User: What surface does this minibinder cover on its target, a SnoaL-like polyketide cyclase from Chitinophaga?

Target: MTNKNIVKKYFDSINENDFDAIRQYLAEDHRFYNPATEQPLDTAGHLGIMERRAAAFDGQYVLEQVLAEGDYVTVNGRWEGIHKGAFNGIPATGNTVVFRWIDLLEIKDGKISAEHIEFNPATLVAQLKTPAKI

Starting binder: SEIEEPFDVLMYKAFEAGDIVKTITDEKSLDQFEQSLERLVEKAEEIFKKFEKEPKSEEEEELYREKVEEFDEAIDKVFDKVIEQREKIRSQ

Structure prediction before any mutation:
């Protein structure tokens, strides 16, 4: 299986909220780098964030470009969903949320050993707020 | 607003920190996590000082104070979770 196909199937598993399948794609020493935390997360931390997002949103990743070179795969695209549960202290709004992200994944022995994501959290949070017009 | 965007980022980081603290299962990792929280607070204080120096209307000053209080409350809850998680680790 190519590294590009591993990453595509990984995101299929995420979009299905199949956490058992997701775990199978992650290396034992998996590291997750994201803009919210200074230290990388291990598998448990990464899955915890995914679980909390799945509880708050009904949504999916849309992979617009998937590029591979050697042991690396990069993905860019968007995530889109409906705000159905509490998130950041904000009760469910029913709002549609869309944000763009970039992901760099390192593959070792057919497993994702590292994942680096970048996105703008302010874009996400702003869409959950009701504009105040008086 | 121009004031809200930096606070939105800080609040996002505080809530995500609250989500991951319970996944930390060893004391060394929890110590590193707590140190990263302290650095987040320091970074927030730098942002707060920057806004304090800028001319503001009374309405902007009130919004600013509200946002500072919201962040302080959120981050305090994360530090409480660190205490709870440390007790859990030590009781194993």

Model: The binder's first helix lies across target loops around Ala36, Phe87 and Phe119, and helices bearing Ile49, Arg52 and Val125. The target's Glu38, Arg52 and Lys129 supply charges. Every structure and outcome here is computed, with effects judged from the predicted interface and nothing measured in a lab.

User: Taking the starting design as the baseline, what does E4L/V9M/S36E do?

Model: It scores far below the baseline. No reliable pose emerges, so the cause is uncertain. Binder Val9 originally rests against target Ala122, while Glu4 and Ser36 only graze the target's Lys129 and Glu38. A glutamate at 36 might repel Glu38.

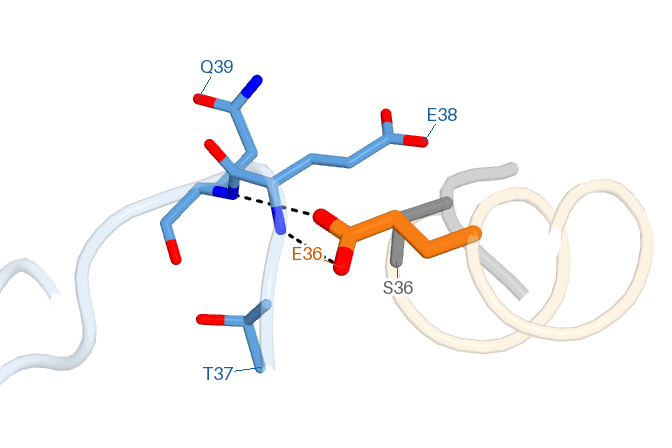
S36E near target Thr37, Glu38 and Gln39, with the old side chain gray, the new one orange and target residues blue. Dashes in these pictures mark polar contacts in a single prediction; the discussion ignores those that don't recur across predictions.

User: And D8N/F15M/R39Y?

Model: This is predicted to diminish binding sharply, leaving the binder's placement uncertain. It removes the charges behind two salt bridges, binder Asp8 to target Lys129 and binder Arg39 to target Glu38, plus the ring lying against target Asn88 and Gly89. Any of these could matter.

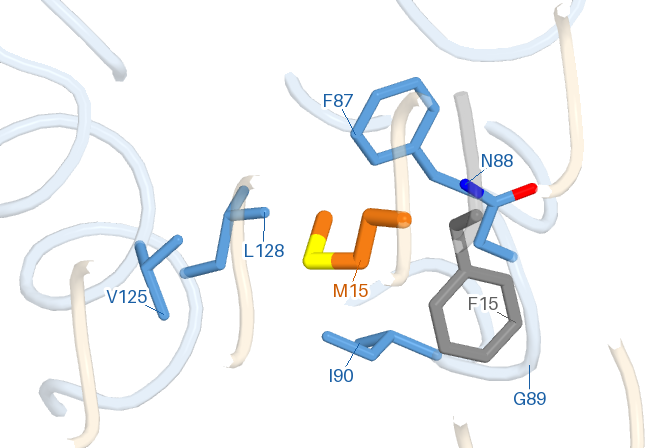
F15M beside target Phe87, Asn88, Gly89 and Ile90.

User: What about K13M/F15Y?

Model: The pair scores below the baseline. Binder Met13 gives up lysine's contact with target Ala36 and only brushes Pro35. Tyr15 keeps target Asn88 but loses Gly89, and binder Tyr12 and Thr23 also shed contacts. Looser packing may be responsible.

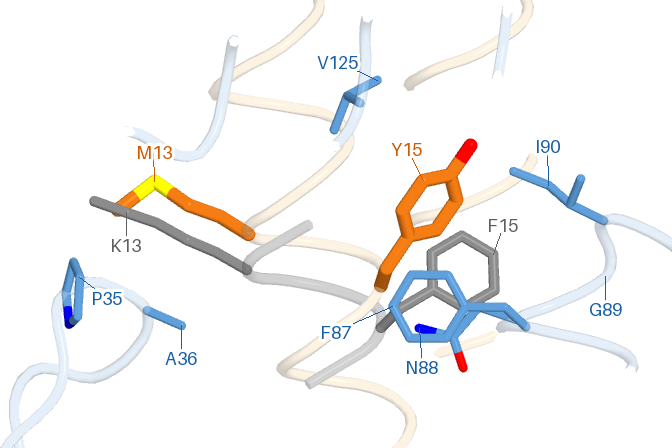
F15Y and K13M with target Pro35, Ala36, Asn88 and Gly89.

User: How does E16P/I20P/S36A fare?

Model: It scores far below, with no dependable pose. In the baseline, binder Glu16 and Ile20 cover target Ala36, Leu41 and Ile49. Proline lacks the backbone hydrogen a helix needs, so two probably distort the main binding helix.

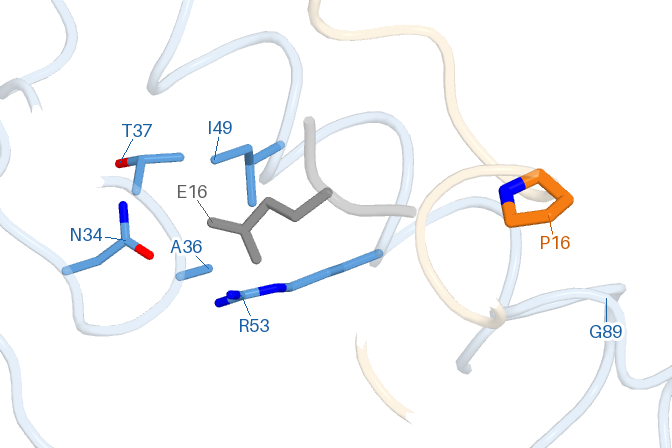
E16P, overlaid on the baseline's pose, near target Ala36 and Ile49.

User: What happens with F15W/E16I/D19M?

Model: This round is predicted to boost binding greatly, and becomes the baseline. Where phenylalanine met target Asn88 and Gly89, Trp15 reaches Phe87, Asn88, Ile90, Val125 and Leu128. Ile16 covers target Ala36 and Ile49 as glutamate did, but without a charge. Met19 trades a salt bridge to target Arg52 for packing against Ile49, Arg52 and Phe87. Target Lys129 switches partners from binder Asp8 to Glu70.

Burying more nonpolar surface plausibly explains the gain, though the three replacements share the credit.

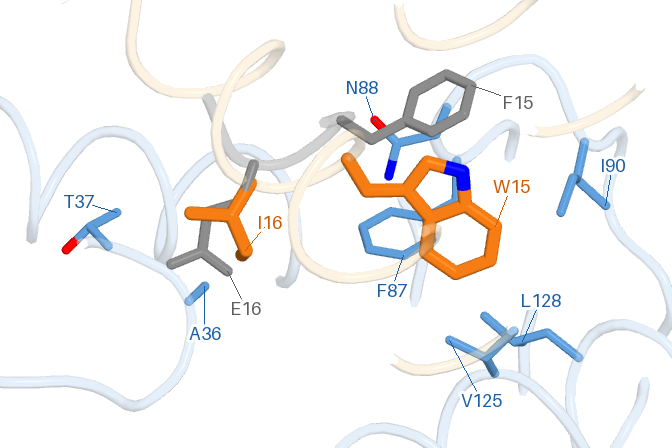
F15W and E16I among target Ala36, Phe87, Ile90, Val125 and Leu128.

User: From there, what does D8S/V9A/K43G do?

Model: It scores far below the new baseline and yields no trustworthy pose. Smaller side chains at binder 8 and 9 may leave target Ala122 and Val125 less covered. Binder Lys43 has no stable target contact, but glycine could weaken the second helix.

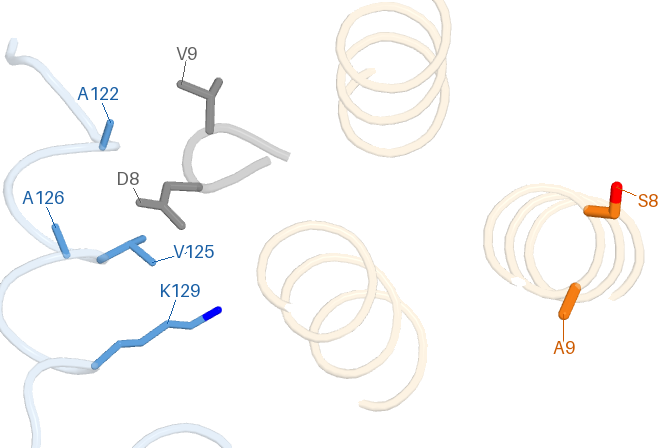
D8S and V9A, overlaid on the baseline's pose, facing target Ala122 and Val125.

User: And K13I/R39D?

Model: Predicted binding diminishes steeply, and the pose is unresolved. Binder Lys13 had rested on target Ala36, and Arg39 had paired with target Glu38. Aspartate could turn that attraction into repulsion, although its effect is not isolated.

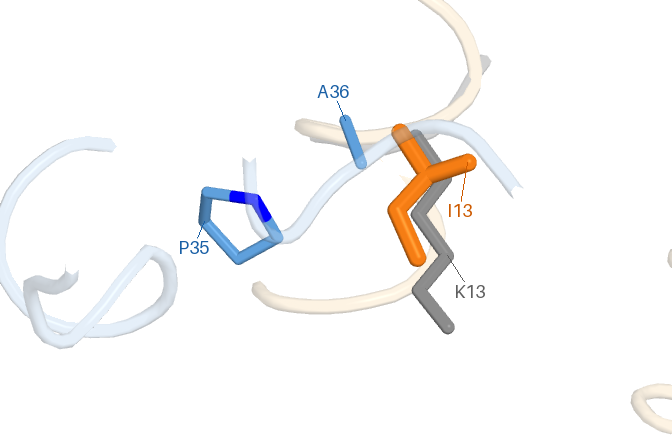
K13I, overlaid on the baseline's pose, beside target Pro35 and Ala36.

User: What about E5A/F51L/D76Q?

Model: That scores below the baseline. Binder Ala5 retains little of glutamate's contact with target Ala122, although Asp8 regains its bridge to target Lys129. Binder positions 51 and 76 make no lasting target contact before or after, so the cause could lie within the binder's fold.

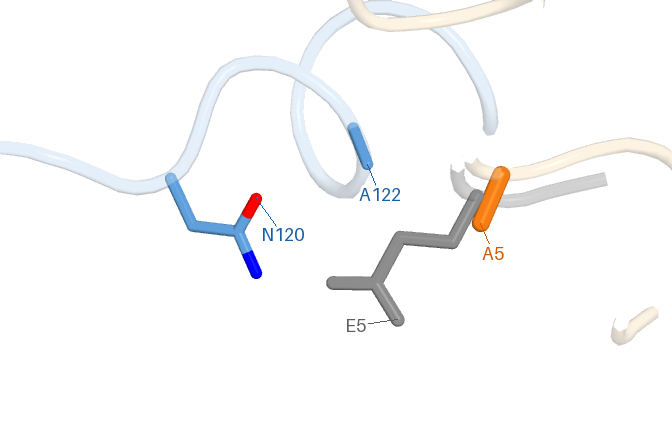
E5A near target Asn120 and Ala122.

User: How does D8L/V9T do?

Model: It is predicted to diminish binding severely, with no convincing pose. Binder Asp8 had lain against target Ala122 and Val125, with Val9 skimming Ala122. Leucine might seem suited to those nonpolar neighbors, and the contacts don't explain the drop.

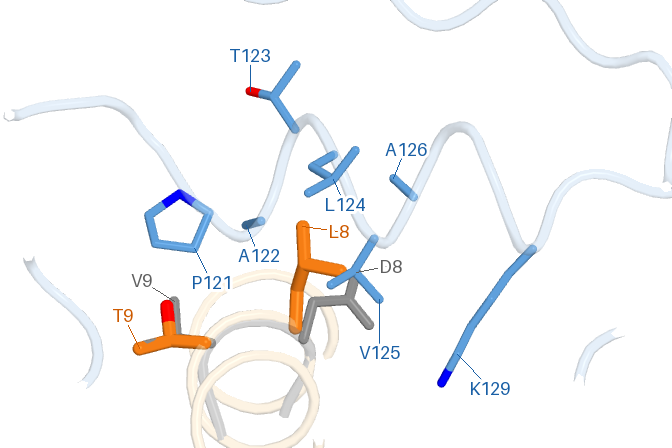
D8L and V9T, overlaid on the baseline's pose, along target Ala122, Val125 and Lys129.

User: And Y12F/K43R?

Model: The pair scores level with the baseline and is not kept. Binder Phe12 preserves tyrosine's contacts with target Ala36, Phe119, Pro121 and Leu124, and adds Val125, so the hydroxyl appears dispensable. Position 43 still has no steady partner on the target.

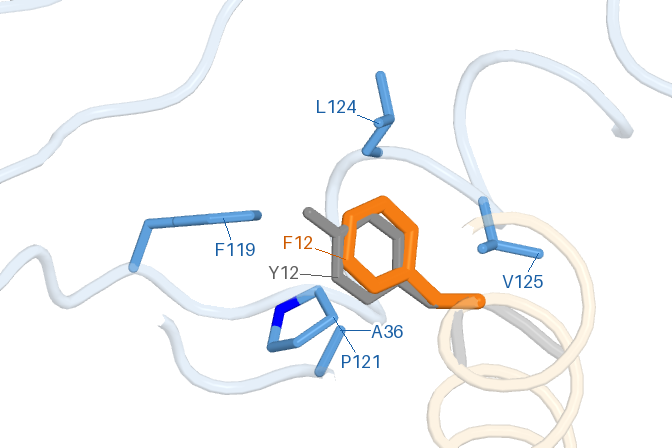
Y12F among target Ala36, Phe119, Pro121, Leu124 and Val125.

User: What does E5F/D8L/I20L give?

Model: It scores far below, without a credible pose. The replacements change the binder side chains meeting target Ala122 and Val125 at one end, and Leu41, Gly45 and Ile49 at the other. Both rounds containing D8L fare poorly, but neither tests it alone.

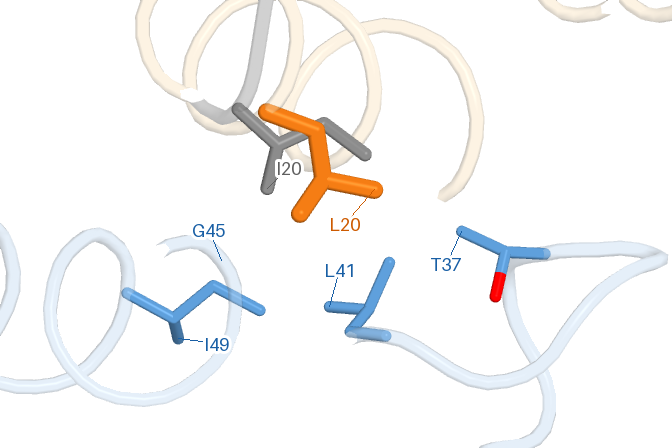
I20L, overlaid on the baseline's pose, near target Leu41, Gly45 and Ile49.

User: What about A17N/K22D?

Model: These are predicted to boost binding, and are carried forward as the baseline. Neither binder position had a steady contact before. Now Asn17 hydrogen-bonds to the backbone of target Ala36, and Asp22 forms a salt bridge with target Arg52. Binder Asp8 also pairs with target Lys129 again, while Met19 leaves target Ile49. Matching polar groups around the nonpolar center probably helps, though either replacement could dominate.

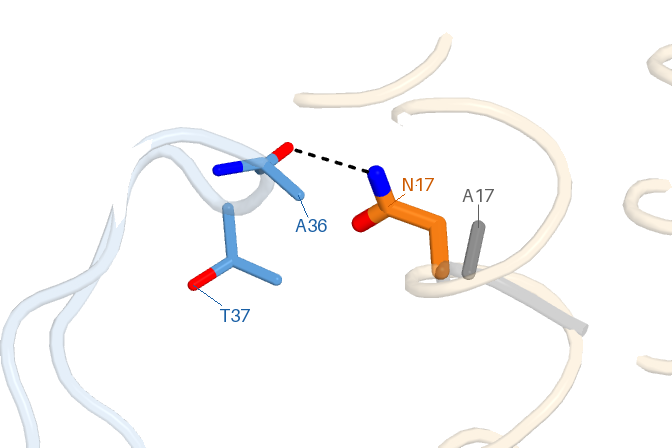
A17N beside target Ala36 and Thr37.

User: And E5A/M11L/D76Q?

Model: Predicted binding is essentially unchanged, so the baseline stays. Binder Ala5 loses the hydrogen bond Glu5 now makes to target Asn120, and Leu11, like methionine, only grazes the target. Since E5A and D76Q are tolerated here, F51L becomes the suspect in their earlier round, albeit on a different baseline.

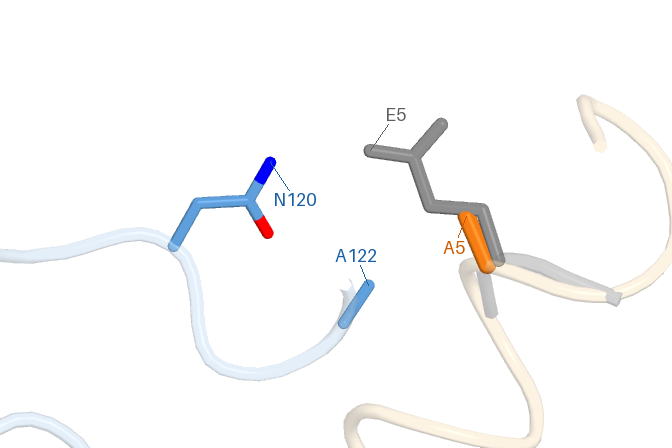
E5A with target Asn120 and Ala122.

User: How does Y12L/K67Q fare?

Model: It scores below the baseline. Binder Leu12 keeps target Phe119 and Pro121 and picks up Val125, but misses Ala36. Gln67 removes a positive charge near target Lys129, which should be harmless, so the lost ring is the likelier cause.

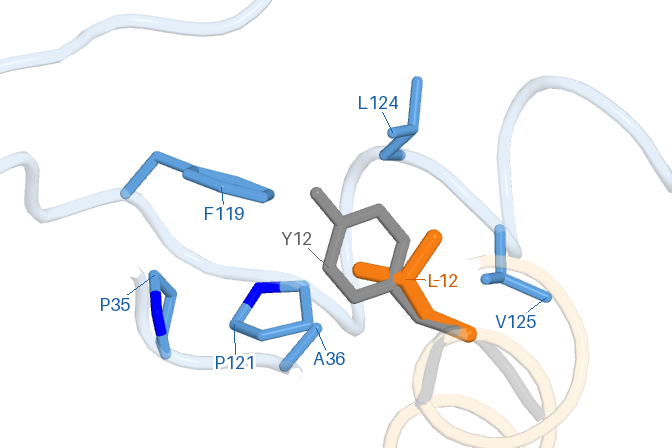
Y12L among target Ala36, Phe119, Pro121 and Val125.

User: What about E5S/K13P/R39N?

Model: This is predicted to diminish binding greatly. Binder Ser5 loses the bond to target Asn120, and Asn39 meets target Glu38 with a hydrogen bond in place of a salt bridge. Pro13 still touches target Ala36 but may strain the helix.

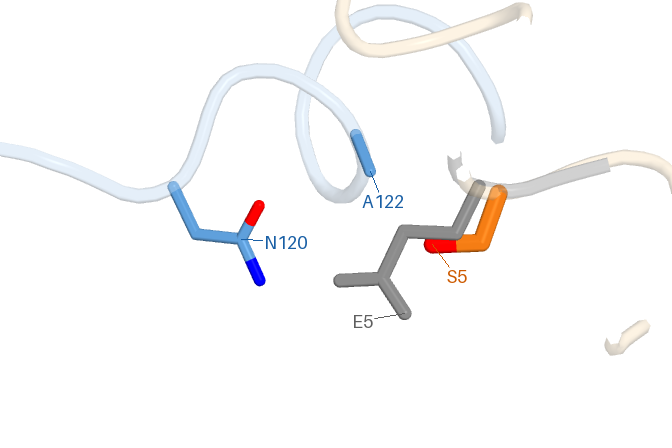
E5S near target Asn120 and Ala122.

User: And Y12H/R39I?

Model: The variant scores below the baseline. Binder His12 holds target Phe119 and Pro121 but, like leucine, loses Ala36, suggesting that a larger ring spans this gap better. Ile39 cannot pair with target Glu38, though binder Lys43 takes over that salt bridge.

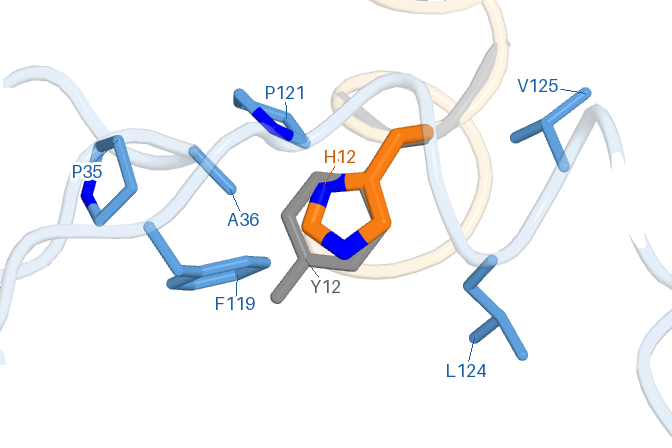
Y12H among target Ala36, Phe119 and Pro121.

User: What does I20V/E38K do?

Model: It scores about even, leaving the baseline in place. Binder Val20 covers target Leu41, Gly45 and Ile49 just as isoleucine does, so a slightly smaller branched side chain seems sufficient. The binder's own residue 38 has no steady target contact with either charge.

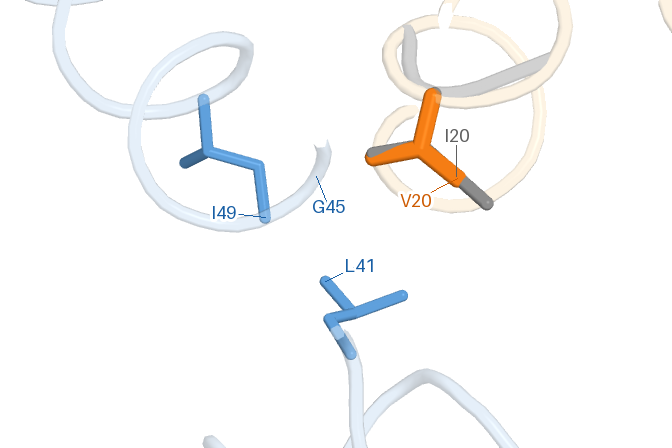
I20V against target Leu41, Gly45 and Ile49.

User: And V9M/M19I/T23V?

Model: Together they score far below the baseline. Binder Ile19 keeps target Arg52 and gains Ile49, but loses Phe87, which the longer methionine reaches. Val23 largely loses threonine's packing on target Ala44 and Gly45. Met9 adds target Pro121, yet both rounds containing V9M drop heavily, so the blame cannot be assigned.

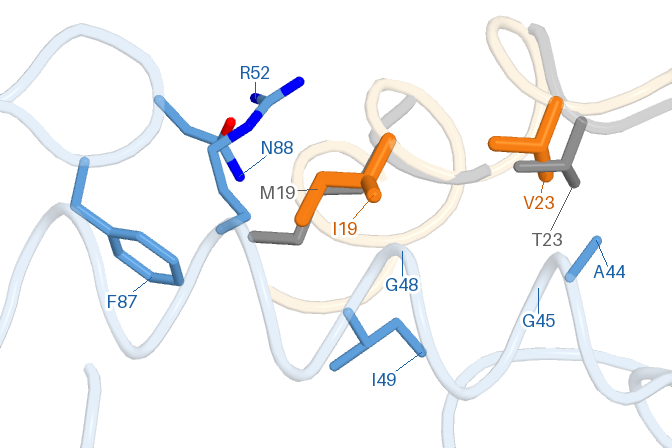
M19I and T23V near target Ala44, Gly45, Ile49, Arg52 and Phe87.

User: What about E5A/K67G?

Model: Predicted binding holds steady, and the baseline stands. Binder Ala5 again gives up target Asn120, and Gly67 removes the like charge near target Lys129. Either both matter little or their effects cancel.

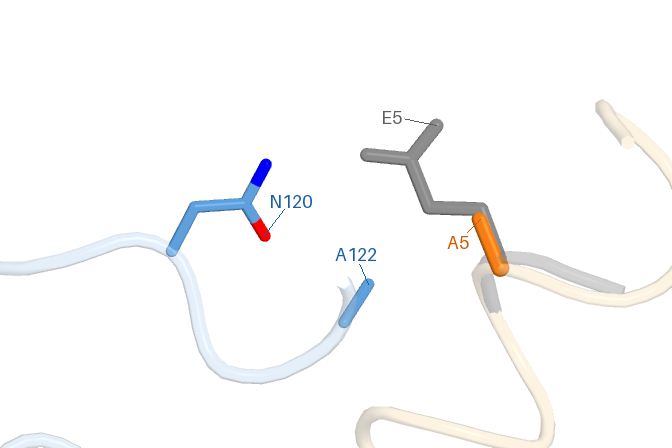
E5A beside target Asn120 and Ala122.

User: Which design is best overall, and what does this target want?

Model: The best carries F15W/E16I/A17N/D19M/K22D, and scores far above the start with a confidently predicted interface: SEIEEPFDVLMYKAWINGMIVDTITDEKSLDQFEQSLERLVEKAEEIFKKFEKEPKSEEEEELYREKVEEFDEAIDKVFDKVIEQREKIRSQ

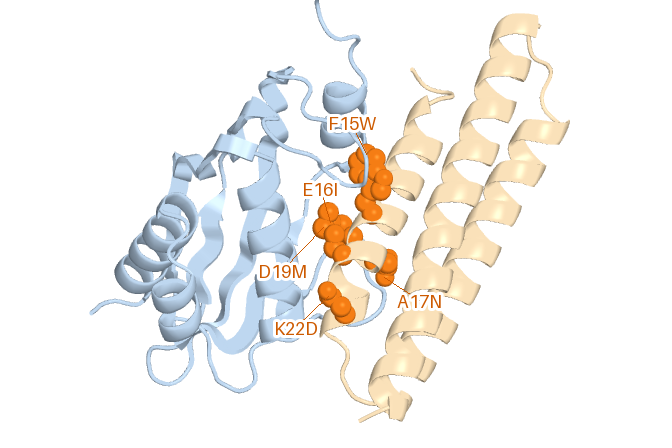
The final complex, with the target pale blue, the binder pale orange and side chains that differ from the start as orange spheres.

The predictions favor an unbroken first helix with a nonpolar center. On the binder, that means tyrosine or phenylalanine at 12, spanning target Ala36, Phe119 and Pro121, and tryptophan at 15 against target Phe87, Ile90, Val125 and Leu128. It also means isoleucine at 16 over target Ala36 and Ile49, methionine at 19 reaching target Phe87, and isoleucine or valine at 20 on target Leu41 and Ile49.

Around that center, they favor binder Asn17 for the target's Ala36 backbone, Asp22 for its Arg52, Arg39 for its Glu38, and Asp8 and Glu70 for its Lys129. Binder positions 5 and 67 look more forgiving.

They disfavor prolines in the first helix, leucine or histidine at binder 12, and replacing binder Asp8, Val9, Lys13 or Arg39, though each warning rests on rounds that combine several replacements.